# Editing a minibinder against a bacterial kinase/pyrophosphorylase

The target was a kinase/pyrophosphorylase from Pseudomonadota, possibly a single domain of it: MTRPLSYFHLHLISDATGETLLAAGRAAAAQYANARAIEHIYPLIRTEKQLRKVLEGIDAEPGIVLYTIVDQKLAAIIDESCAEMGVPSVSVLEPVLNTFQSYLGAPAPRRAR

The starting design was a 74-residue minibinder: SEDDDEDYTLDIILEDEEGNITKITLLSETLKESPKSIKEIFEYGEKRARRMARYLDRRGVKIRRMVIELRRSR

The binder's second strand paired with a target strand through backbone hydrogen bonds to E39 and I41. Its far end and the following helix met target P43, L44, K49, Q50 and K53, while the binder's second helix lay against target E19 and L22.

Nothing was measured in a lab: both the structures and the effect of each variant were computed. Every variant was built on the incumbent, the best design so far, and compared with it.

## The paired strand and its flanking helices

The first edit, E29Y, replaced a glutamate in the binder's first helix that rested against target K49 and Q50. It was expected to reduce affinity. The tyrosine found no lasting contact, suggesting that a rigid ring fitted here less well than a flexible chain.

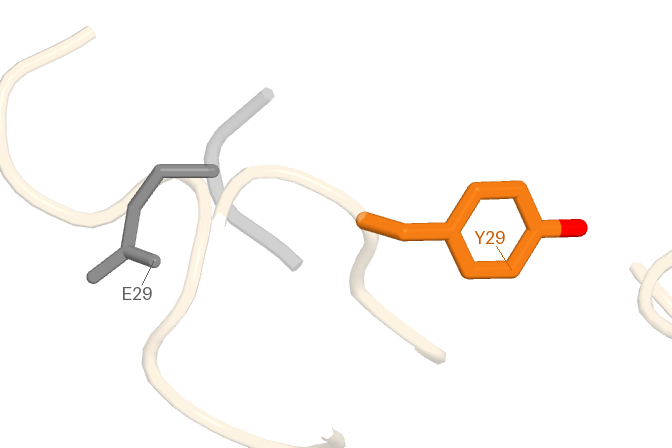
E29Y, with the old binder overlaid on the new pose, the old side chain gray and the new orange; target residues, blue elsewhere, are too distant to appear. Dashes in these pictures mark polar contacts in a single prediction; the text goes by what most predictions agree on, which may be fewer bonds.

K23R altered a strand residue whose backbone bonded to target E39 and I41. The swap was predicted to be harmless, but offered no gain and was not kept. Arginine made the same bonds, which do not involve the side chain.

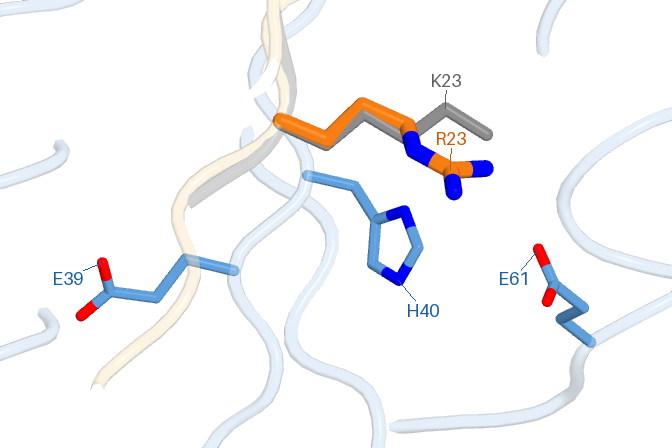
K23R beside target E39, H40 and E61.

D7L/Y55R changed a loop aspartate salt-bridged to target K53 and a second-helix tyrosine lying against target E19. Predicted affinity fell sharply. Leucine still touched K53, without the charge pairing. The arginine bridged to E19, but binder R51 lost its own bridge there and binder M52 left target L22. Either edit could have been responsible.

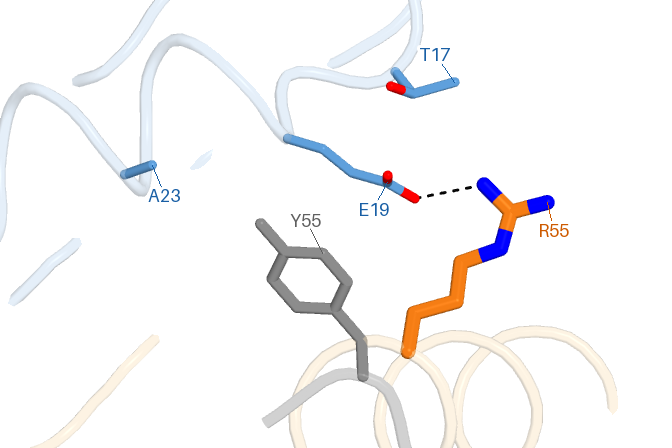
Y55R with target T17, E19 and A23.

L26F, near the strand's end, replaced a leucine touching target P43. This edit was expected to enhance affinity, and the variant became the incumbent. Phenylalanine touched the same proline, perhaps more snugly, since aromatic faces stack well on proline rings.

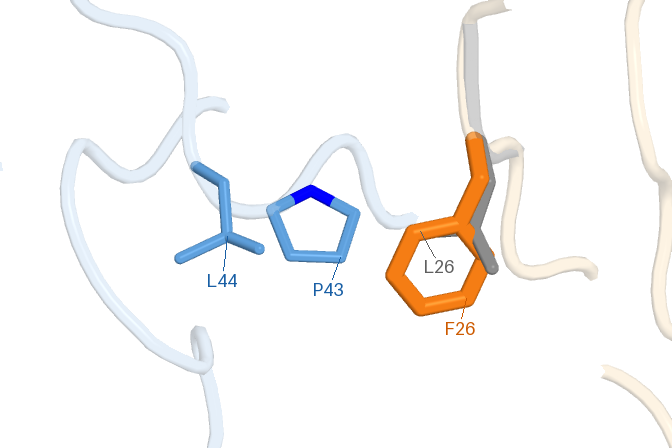
L26F next to target P43 and L44.

Next door, L27P removed a leucine that leaned on target Q50 and K53. It was predicted to be neutral and was left behind. Proline retained contact with K53, although binder D7 lost its salt bridge to that lysine. The bridge was apparently dispensable here.

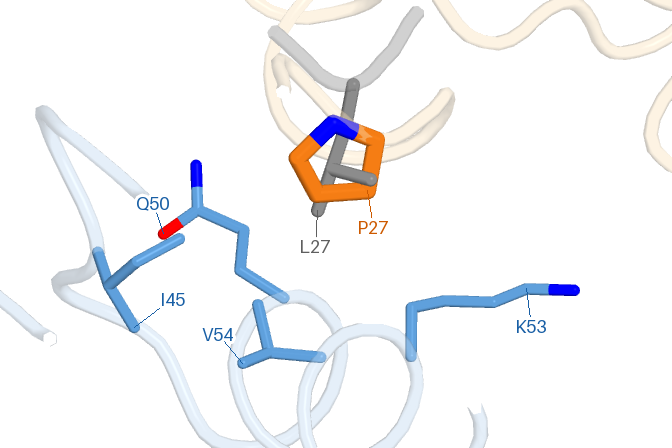
L27P among target I45, Q50, K53 and V54.

S1E/F26V/R51S/Y55K changed the free N-terminus, the ring on target P43, and two helix residues engaging target E19, R51 by a salt bridge and Y55 by packing and a hydrogen bond to its backbone. The combination was predicted to be very harmful. Valine only grazed P43, serine lost E19, and the terminus stayed free. Lysine formed a salt bridge with E19, seemingly too little compensation.

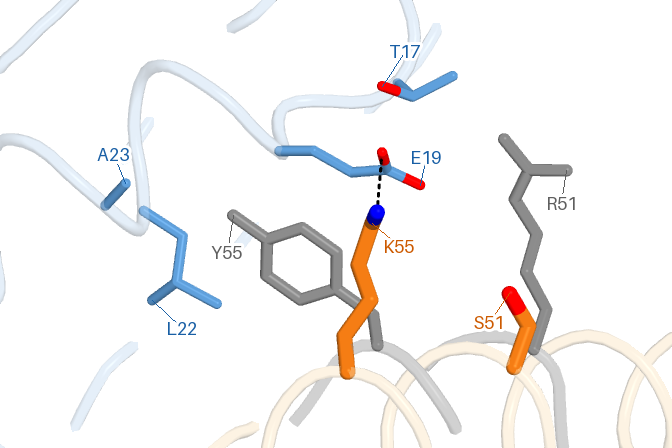
Y55K and R51S facing target T17, E19, L22 and A23.

N20E/Y55K replaced that same tyrosine on target E19, along with a strand asparagine hydrogen-bonded to target R36. A large loss of affinity was expected. Lysine again bridged to E19, while the new glutamate touched R36 but sat near the like charge of target E39. Repulsion, loss of the ring, or both could explain the result.

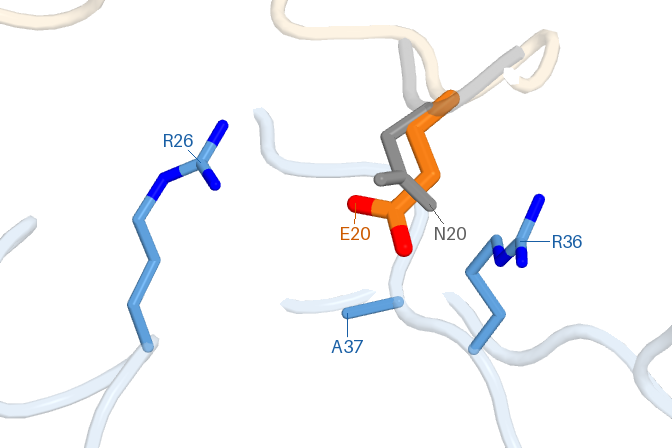
N20E near target R26, R36 and A37.

## Around the end of the strand

I21K/L27Q exchanged two hydrophobic strand residues, the first touching target I38 and the second target Q50 and K53. Predicted affinity hardly moved, so the incumbent stayed. Lysine gave up I38 but preserved the backbone bond to target E39. Glutamine kept leucine's neighbours and bonded to the Q50 backbone. The changes may have been minor, or may have cancelled.

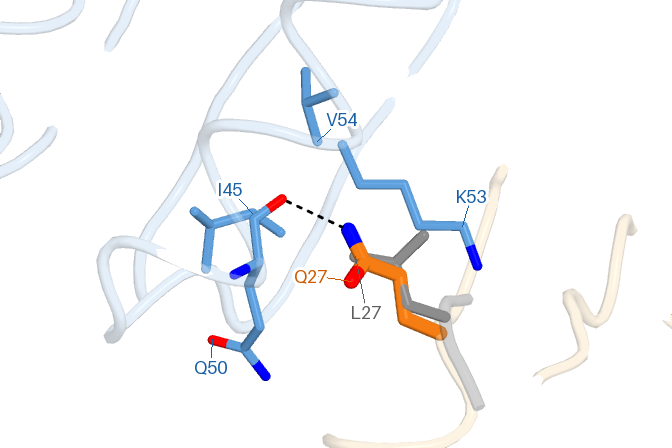
L27Q with target I45, Q50, K53 and V54.

F26Y/E29M edited the ring on target P43 and the glutamate against target K49 and Q50. The pair was predicted to be harmless, without earning a place. Tyrosine covered target P43 and L44, and methionine maintained the glutamate's packing, though binder R74 came near the like-charged target K53. Keeping a ring and a flexible chain probably preserved the fit.

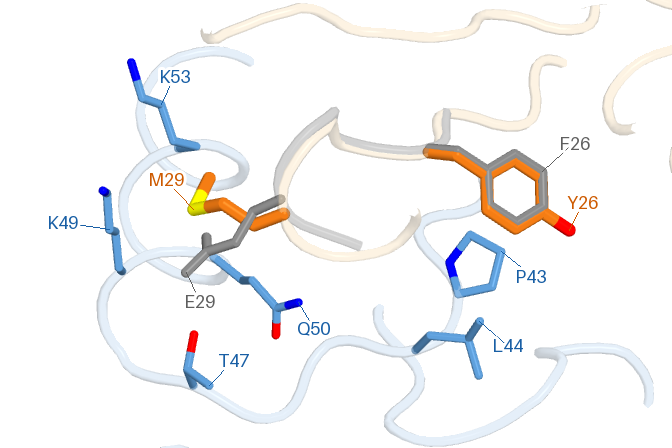
E29M and F26Y alongside target P43, L44, K49, Q50 and K53.

L27F/Y44W/Y55F/V67I changed the leucine on target Q50 and K53, the tyrosine on target E19, and two residues without steady target contacts, in the second helix and third strand. Together they were predicted to be helpful, and all were carried forward. Binder F27 reached target Y42, I45, K53 and V54. Binder F55 stayed on E19, joined by M52, while binder I21 lost target I38; W44 and I67 remained off the interface. Better filling of the largely hydrophobic patch around F27 is plausible, but no edit was tested alone.

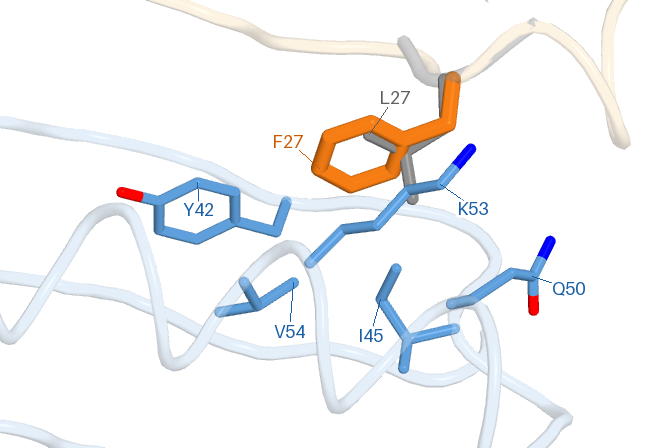
L27F amid target Y42, I45, Q50, K53 and V54.

E18F/K23Q/F26R/E29S came next. Binder E18, in a loop, had brushed target R36, K23 had paired with the target strand, F26 had covered target P43 and L44, and E29 now bridged to target K49 and K53. The variant was expected to reduce affinity greatly. Glutamine kept the backbone bonds, but arginine lost P43 and positions 18 and 29 made no steady contact. Binder F27 also left target Y42, and binder T30 lost its hydrogen bond to target Q50, suggesting that this whole end had loosened.

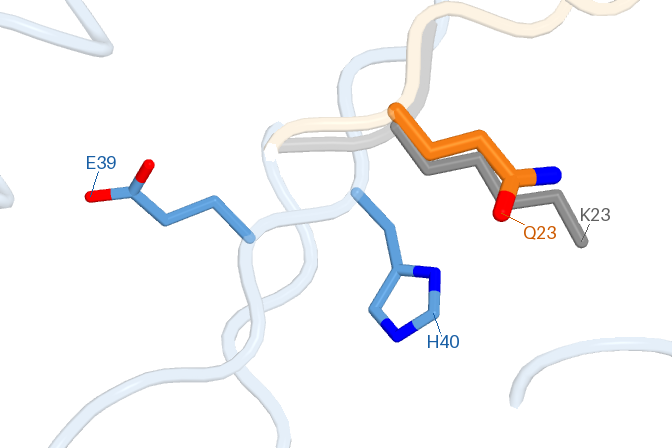
K23Q beside target E39 and H40.

## The target's arginines and the neighbouring strand

L56S/R59Q replaced two second-helix residues with only glancing contacts, leucine to target L22 and R26, arginine to target A23. The pair was expected to enhance affinity and gave the new incumbent. Both new residues hydrogen-bonded to R26, and glutamine nestled against A23. Binder F55 gained L22 and V61 gained R26, although binder N20 lost its bond to target R36, F27 its contact with target Y42, and M52 its contact with target E19. Neutral polar groups probably suited the positive R26 better than a leucine and another arginine had.

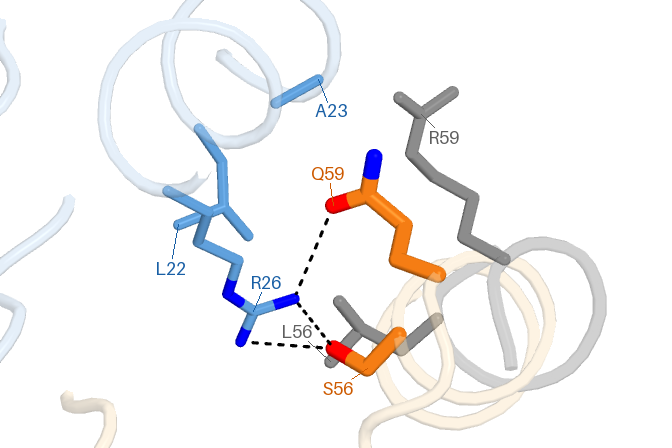
R59Q and L56S opposite target L22, A23 and R26.

Y8F/N20D changed a first-strand tyrosine lacking steady target contact and the asparagine that now only skimmed target Y7 and R36. No real change in affinity was predicted, and neither edit was kept. Phenylalanine stayed off the interface, while aspartate formed a salt bridge with R36.

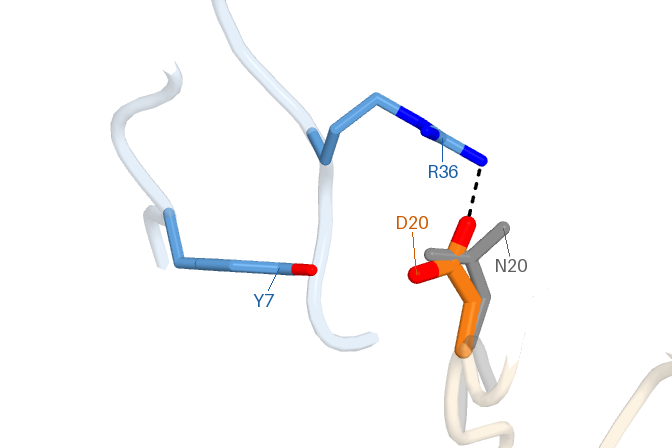
N20D, from Y8F/N20D, with target Y7 and R36.

N20D was then made alone, at the same lightly engaged asparagine. It too was predicted to be harmless, leaving the incumbent in place. The bridge to target R36 reappeared, its attraction perhaps offset by the cost of stripping water from the charges.

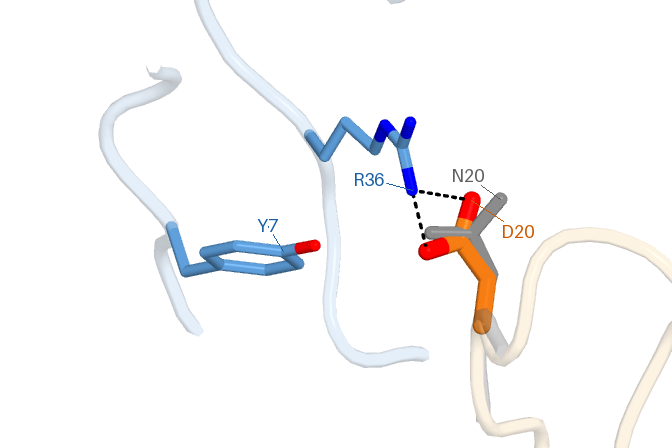
N20D alone, with target Y7 and R36.

I24K/F27P replaced the strand isoleucine on target I41 and P43 and the ring on target I45, K53 and V54. This was predicted to be severely harmful. Neither new residue held a contact, and the binder adopted a different pose. Proline had been tolerated at 27, which casts suspicion on placing a charge at 24, but this time proline displaced phenylalanine, so the blame cannot be assigned cleanly.

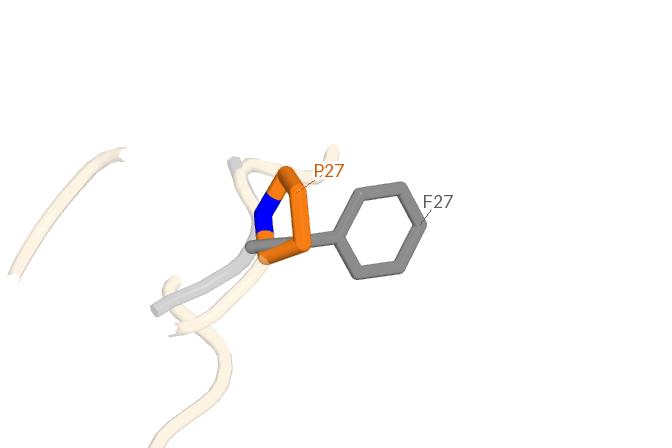
F27P, with the old binder overlaid on the new pose and no target residue near enough to draw.

N20D/S56E combined the edit beside target R36 with replacement of the serine bonded to target R26. The variant was expected to reduce affinity. Each acid bridged to its neighbouring arginine, but binder Q59 lost target A23 and R26, and binder V61 lost R26. Since N20D alone was neutral, S56E was the likely cause, its longer side chain perhaps displacing those neighbours.

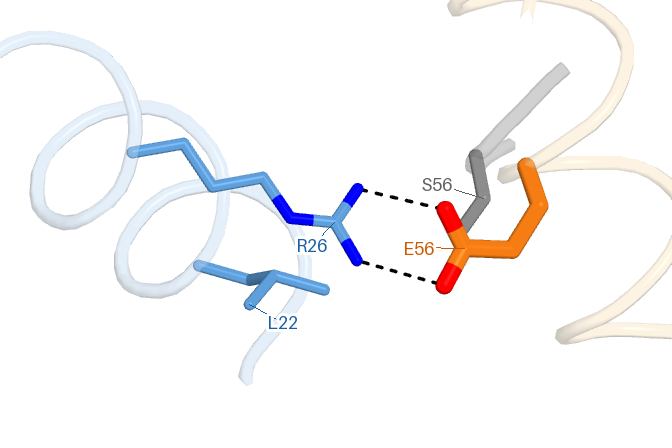
S56E next to target L22 and R26.

S37T altered a binder loop residue with no lasting target contact. It was predicted to be neutral and was not retained. Threonine likewise stayed clear of the target, which probably explains the indifference.

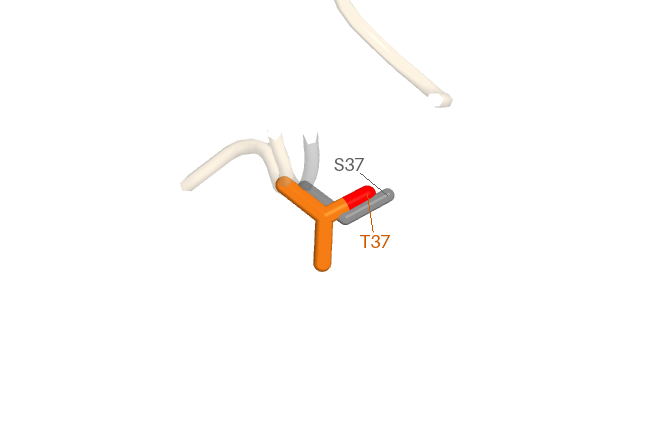
S37T, with no target residue close enough to show.

I24V/T25S/F26Q/E29R changed three strand residues lying along target I41 through L44, plus the glutamate bridging target K49 and K53. Expected affinity dropped steeply. Valine and serine preserved their predecessors' contacts, but glutamine scarcely reached target P43 and L44, and arginine disengaged, possibly repelled by the lysines. Binder T30 lost its bond to target Q50, while binder N20 regained one to target R36. The contacts implicate positions 26 and 29 without separating them.

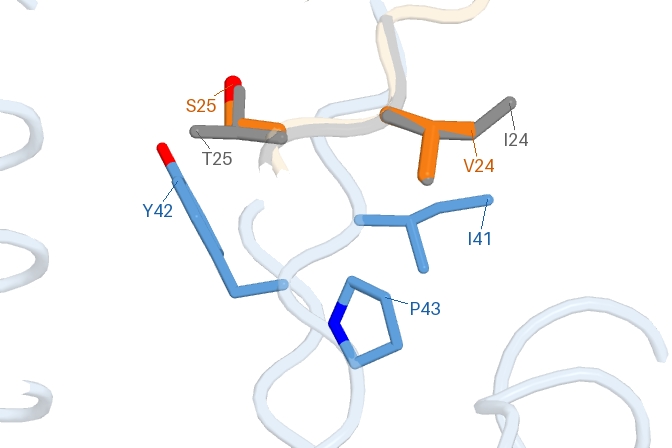
T25S and I24V along target I41, Y42 and P43.

## What the target wants

The best design overall carried L26F/L27F/Y44W/Y55F/L56S/R59Q/V67I. Its interface was modelled with confidence, and its predicted affinity was far better than the starting design's.

Its sequence was: SEDDDEDYTLDIILEDEEGNITKITFFSETLKESPKSIKEIFEWGEKRARRMARFSDRQGVKIRRMIIELRRSR

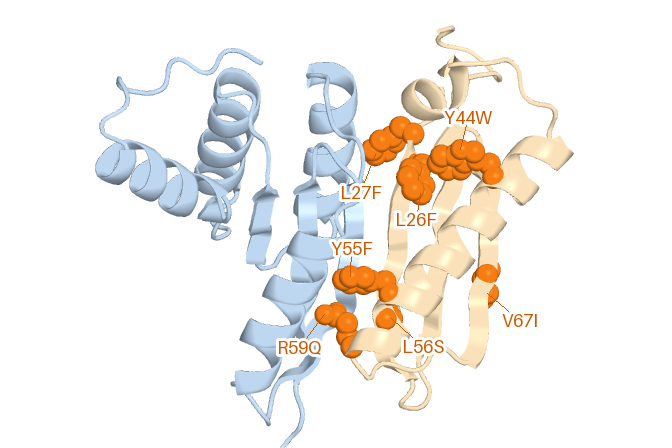
The final complex, with the target pale blue, the binder pale orange and side chains that differ from the start as orange spheres.

The predictions favor a binder strand, residues 21 to 25, paired by its backbone with target E39 and I41, with a hydrophobic side chain at 24. Binder position 26 prefers an aromatic ring over target P43, the only gain traced to a single edit. Phenylalanine at 27 appears to suit target I45 and V54, and position 29 suits a flexible side chain, such as glutamate, that reaches target K49. On the binder's second helix, the favored arrangement keeps R51 and an aromatic residue at 55 against target E19, with neutral hydrogen-bonding residues at 56 and 59 around target R26.

The predictions argue against tyrosine at binder position 29 and glutamate at 56. They also disfavor positive charge at 24, 29 or 55 and losing the ring at 26, though that evidence came from combined edits. A new salt bridge was never enough for a predicted gain, so any added charge should be weighed against the packing and hydrogen bonds it might displace.